Helical minibinder design against the putative adenylyl cyclase CyaB from Nocardia

The binder covers a surface of CyaB made mostly of beta strands, together with the loops and helices at their edges. This patch mixes small polar side chains, exposed backbone, a few hydrophobic groups and charges of both signs. The binder has 93 residues and three helices, with helix 2 lying along the strands. All structures here are computer models, and every effect on binding is predicted from them rather than measured.

Target sequence, which may be one domain of the protein: MIEAEYKARLTAPDQVRAALHERATPDTVSYQDTYYDTSTGDLDRTGRELRLRTIEDRCGNRHHVLTFKDPAVDEATGSKPEFETLVTDRDGMHDIITRLGYQPNLSFTKRCENFQFTAAGRRMLATIAQVPEIDGTYLELETQAEEPDLPQAFAELRAILTELGVTPEELTTELYTDAVRHARQPSAAPSGRNG

Starting binder sequence: MEEIEEALKELYKEAIEVAGNNEKYQQLFTFLFIAEKLAKDIDKLPKEEFEQLANNLLKRMEEAEKEYTDEKAKEIVRGIMEVAKELLKIKSQ

Predicted complex (target, then binder):
Amino acid sequence: MIEAEYKARLTAPDQVRAALHERATPDTVSYQDTYYDTSTGDLDRTGRELRLRTIEDRCGNRHHVLTFKDPAVDEATGSKPEFETLVTDRDGMHDIITRLGYQPNLSFTKRCENFQFTAAGRRMLATIAQVPEIDGTYLELETQAEEPDLPQAFAELRAILTELGVTPEELTTELYTDAVRHARQPSAAPSGRNG
Amino acid sequence: MEEIEEALKELYKEAIEVAGNNEKYQQLFTFLFIAEKLAKDIDKLPKEEFEQLANNLLKRMEEAEKEYTDEKAKEIVRGIMEVAKELLKIKSQ
């Protein structure tokens, strides 16, 4: 299974949020993410990610998830193969990761409203996301698909984006990790990643 | 309610300066987010449910404050607790 995903930086987030409320009641959750890499950035250099995430709801219930992402398979969207599992012992997993030679290199919080619904027989997840250090509100719209079905999955996602009023110009492949690192630089100088 | 929104904005700014890459203090953003959603939903949630969520948040923040060692982080979490207490007063009226 591959995660088919579009991400957008919303120009009208309240309108999109209202449209999503017509489809589902959201779960309000906070993600506390820690990204790991070697001291030389081996994962980042190859377009890979290793993340330990704590998901916390308004009641204080917590779940922990270990996620690994391979390099993007779709250049237009930046969608990546994703391998994910629940972790019952967050600190134990952290210890395993560090003993394997990885270290935490970025931690940040993502504020999320997760809308789950079915469209065209597919389970969809729409997430309205904000990161405190980053200006703007983002939409992540995703579903799971097998590789031969990806074109149809993306077509269905685009149909939903149109219904939500999200334009193609709002679509982005910007990584939250890059945006957070940039926001934390002294003097706020642009990183110049693509020059 | 505008006073609460302004307080939350100021607390967010202070939390950004304290948390940085520190996973422990990234928790402040979780507390701020929950407090903000309670403020937004105060008229949408039944009184009993609102009070249960707000009191649970207060308990969690009290426990976090005891474990924090950074004095600015302690000040911020106490500020969020005052917001949650004010929301409880508003809801009870």

In the starting model, binder Q26, F29, T30 and F33 on helix 2 face the target's strands around S30 and T109. Helix 1 brings Y12 and I16 against target P132, the following loop reaches target R184, and helix 3 meets the target loop around C59. Each mutant is compared with the template, meaning the best design so far, which at first is the starting binder.

With E6K, predicted binding is much weaker. Binder E6 lies on helix 1 and has no lasting contact with the target, and the lysine mutant cannot be placed on the target with confidence. The charge reversal may disturb the helix or the overall electrostatics, but the contacts do not explain the loss.

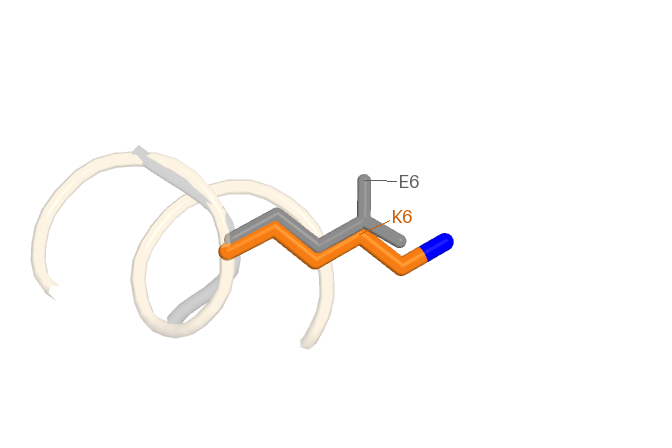
Binder replacement E6K overlaid on the template's pose, with the old side chain in gray and the new in orange; target residues, blue in these close-ups, are too distant to appear here. These views use one predicted model apiece and draw its polar contacts as dashes; some don't hold up in repeat predictions, and the text doesn't count them.

D70S makes the binder far less likely to bind, by the model. Binder D70 sits in a loop and does not engage the target, yet with serine there the model settles on no reliable arrangement. Loop aspartates often hydrogen bond to nearby backbone, so an effect on the binder's own fold is possible.

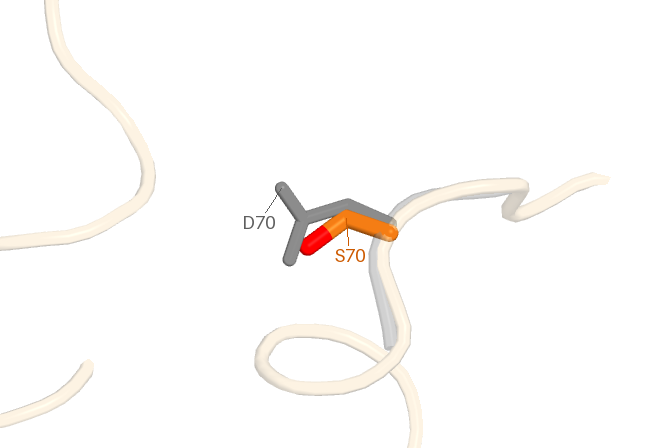
Binder D70S overlaid on the template's pose, with no target residue near enough to draw.

Q27P is predicted to weaken binding sharply. Binder Q27 only grazes target Q32, and the proline mutant has no dependable placement. Proline lacks the backbone NH that a helix needs, so it plausibly distorts helix 2 right beside Q26, which hydrogen bonds to the target's strand.

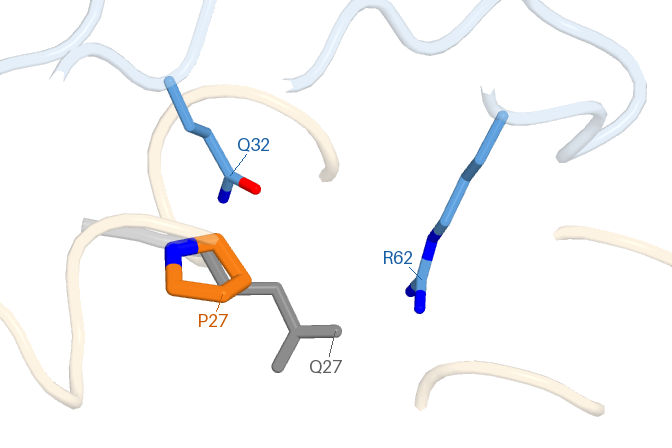
Binder Q27P overlaid on the template's pose, near target Q32 and R62.

Predicted affinity rises with A54V. Neither alanine nor valine at this helix 3 position keeps in contact with the target. Elsewhere, binder K37 now rests against target E113, while binder F33 loses its contact with target C112. The larger side chain may improve packing within the binder, though these small shifts do not establish a cause. The A54V mutant becomes the template.

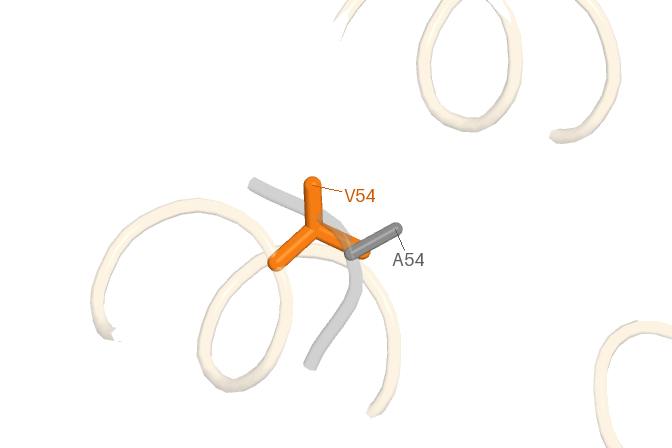
Binder A54V, with no target residue within drawing range.

For M61L, predicted affinity falls steeply. Binder M61, also on helix 3, makes no persistent target contact, and the leucine mutant yields no trustworthy complex. Leucine is similarly hydrophobic but branched and less adaptable, so it might fit poorly among the binder's helices. The interface itself offers no explanation.

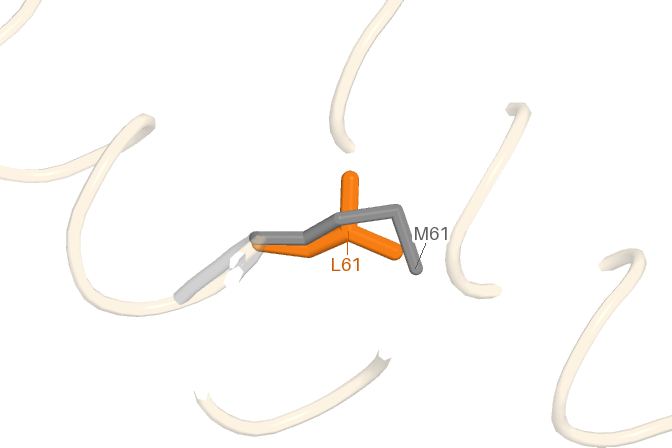
Binder M61L overlaid on the template's pose, with no target residue close by.

Q27P, now made on the template carrying A54V, gives much weaker predicted binding. The light touch of binder Q27 on target Q32 is gone, and the binder moves to a different pose in which the proline lies against target T173. Both backgrounds therefore suggest that helix 2 needs a regular backbone here.

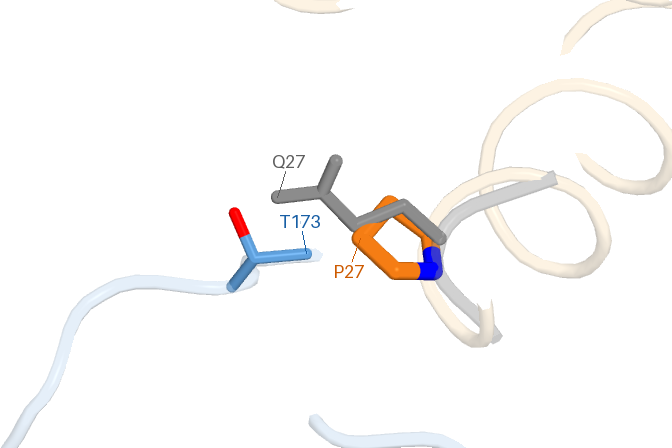
Binder Q27P beside target T173, with the template binder overlaid on the new pose.

The T30K mutant is far less likely to bind, by the model. In the template, binder T30 hydrogen bonds to target S30 and Q32 and fits against S30 and E56. With lysine, no convincing pose emerges. Although target E56 could in principle pair with a positive charge, this close-fitting spot probably suits a short hydroxyl side chain better than a long charged one.

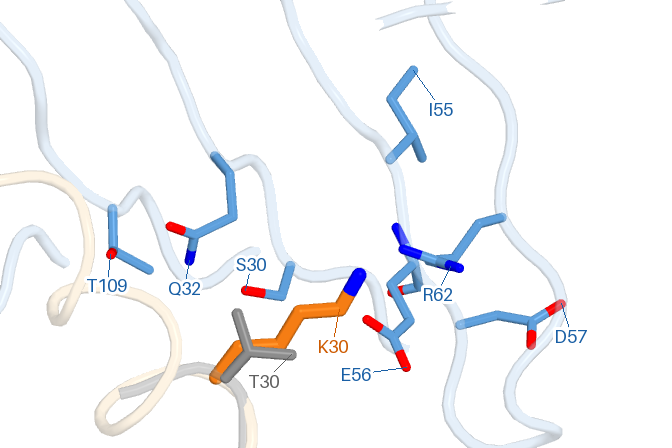
Binder T30K overlaid on the template's pose, among target S30, Q32, I55, E56, D57, R62 and T109.

G20A leaves predicted binding about the same. Binder G20, in the loop after helix 1, uses its backbone to hydrogen bond with target R184. The alanine mutant adopts another pose, with A20 against target E147. The similar outcome therefore does not show that the original site accepts alanine, and the template keeps glycine.

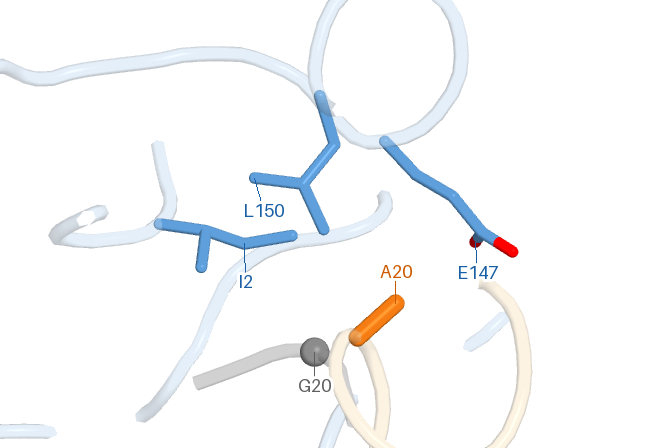
Binder G20A near target I2, E147 and L150, with the template binder overlaid on the new pose.

Predicted binding is weaker with A19L. Binder A19, at the end of helix 1, has no regular partner on the target. Leucine nestles among target I2, L150 and F154, but in a different pose. An added hydrophobic side chain may favor this competing patch, and its new contacts bring no net advantage.

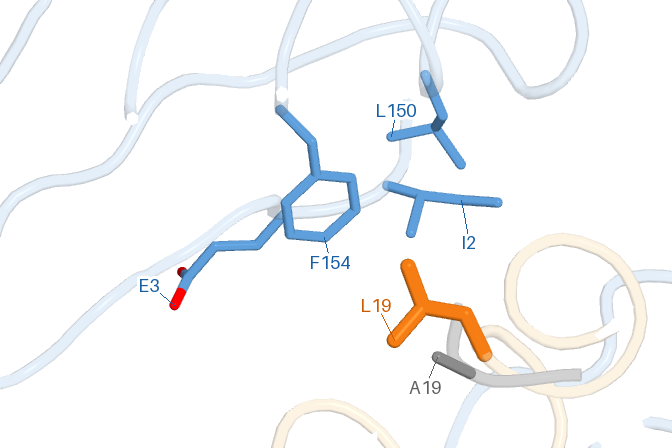
Binder A19L near target I2, E3, L150 and F154, with the template binder overlaid on the new pose.

D41H causes a large fall in predicted affinity. Binder D41 on helix 2 forms a salt bridge with target R58, whereas the histidine mutant has no well-defined position on the target. Histidine is bulkier and mostly neutral, so the likely cost is the loss of a negative partner for that arginine.

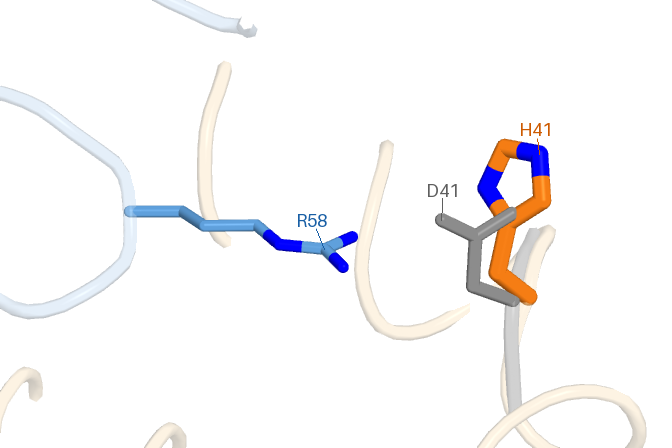
Binder D41H overlaid on the template's pose, next to target R58.

V18N is predicted to weaken binding greatly. Binder V18 on helix 1 holds no consistent contact with the target, and the model cannot confidently dock the asparagine mutant. No lost contact at this position accounts for that. Asparagine is polar and a poor helix former, and it may unsettle the end of helix 1.

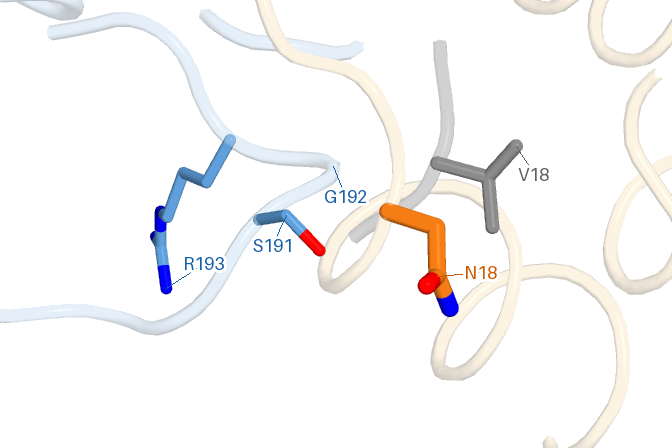
Binder V18N overlaid on the template's pose, with target S191, G192 and R193 nearby.

With L8I, predicted binding is stronger. This helix 1 position stays out of the interface with either side chain. Binder F33 picks up contact with target V29, and binder K37 no longer leans on target E113, although their salt bridge remains. A subtle repacking of the helices is a possible cause, but the contacts leave the gain largely unexplained. The template now carries A54V+L8I.

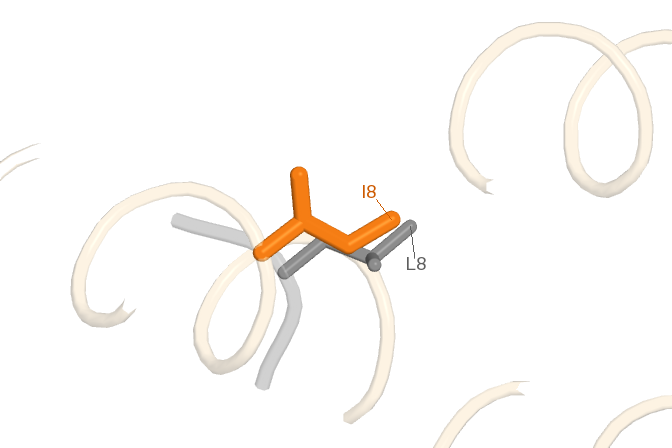
Binder L8I, with no target residue close enough to show.

Predicted affinity drops a long way with K37R. Binder K37 on helix 2 lies against target T28 and forms a salt bridge with target E113. Arginine keeps the charge, but the binder shifts to another pose, where R37 touches target P168. The larger positive group may be hard to accommodate near target R58 and R111.

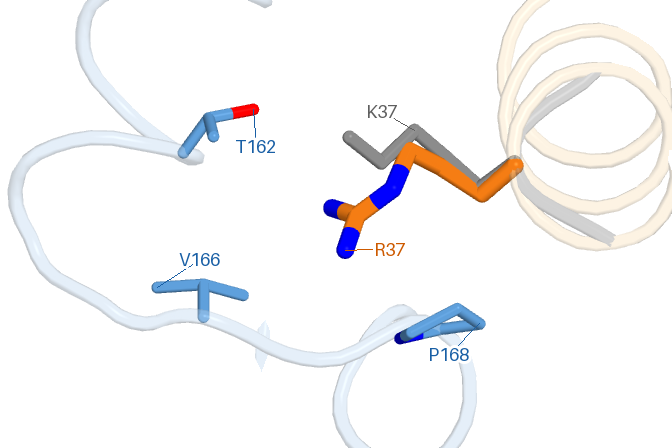
Binder K37R near target T162, V166 and P168, with the template binder overlaid on the new pose.

K37E is predicted to strengthen binding. In place of the lysine's contacts with target T28 and E113, the glutamate lies along target R58 and forms a salt bridge with target R111. That arginine in turn gives up its salt bridge with binder E36 and its hydrogen bond and packing with binder Y12. The net gain despite these losses suggests that a position flanked by arginines prefers a negative charge, which also fits the K37R result. K37E joins the template.

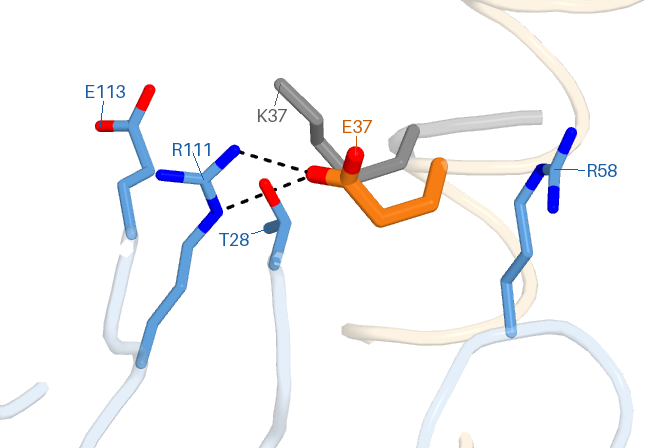
Binder K37E with target T28, R58, R111 and E113.

Q26W makes predicted binding much weaker. Binder Q26 lies over target S107 and F108 and hydrogen bonds to both the backbone and side chain of target T109, as well as to E133. Tryptophan still covers S107 and F108 and reaches target D33, but those hydrogen bonds disappear. Binder N21 also loses its hydrogen bond to the backbone of target N105 and its contact with L106, while binder R60 gains contact with target G60. The ring apparently cannot make up for the amide's polar network, and it may displace the neighboring loop.

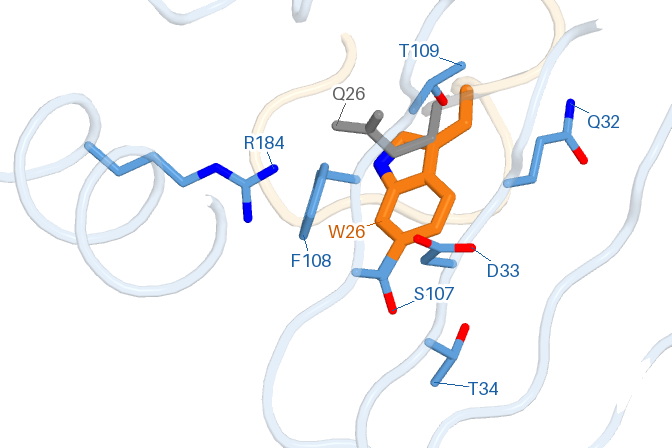
Binder Q26W among target Q32, D33, T34, S107, F108, T109 and R184.

The best design overall is L8I+K37E+A54V. Its predicted binding is much stronger than that of the starting binder, and its interface is modelled with confidence.

Final binder sequence: MEEIEEAIKELYKEAIEVAGNNEKYQQLFTFLFIAEELAKDIDKLPKEEFEQLVNNLLKRMEEAEKEYTDEKAKEIVRGIMEVAKELLKIKSQ

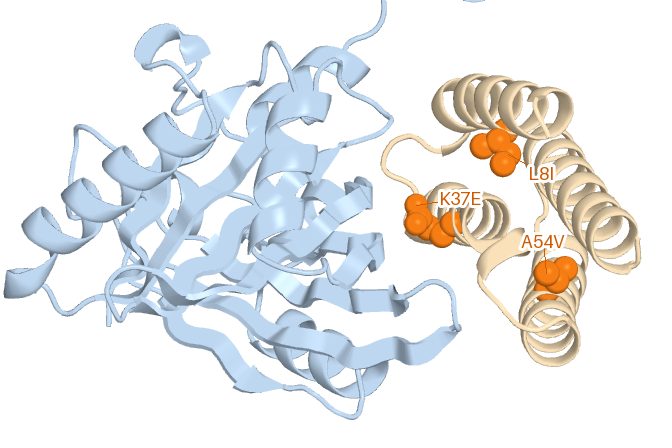
The final complex, with the target in pale blue, the binder in pale orange and the side chains that differ from the start as orange spheres.

For this target, the predictions favor an unbroken helix 2 with compact polar side chains facing the strands: glutamine at binder position 26 for target T109 and E133, and threonine at 30 for target S30 and Q32. Farther along, they favor acidic residues, with binder E37 pairing with target R111 and binder D41 with target R58. Away from the interface, they prefer isoleucine at 8 and valine at 54.

Other binder positions support the modelled interface but were not varied. Y12, I16 and F29 cover target P132, F33 spans target T28 to S30, and I34 and L38 flank target R58. Binder N21 hydrogen bonds to the target backbone at N105 and S107, binder E23 pairs with target R90, and binder R60 pairs with target E56. Some like charges remain close together, binder K40 with target R111 and binder R60 with target R62, and the effect of relieving them is untested.

The predictions argue against proline at binder position 27, tryptophan at 26, lysine at 30, arginine at 37 and loss of the acid at 41. They also favor keeping binder E6, V18, A19, M61 and D70, where the replacements tried lower predicted affinity even though the original side chains have no lasting contact with the target.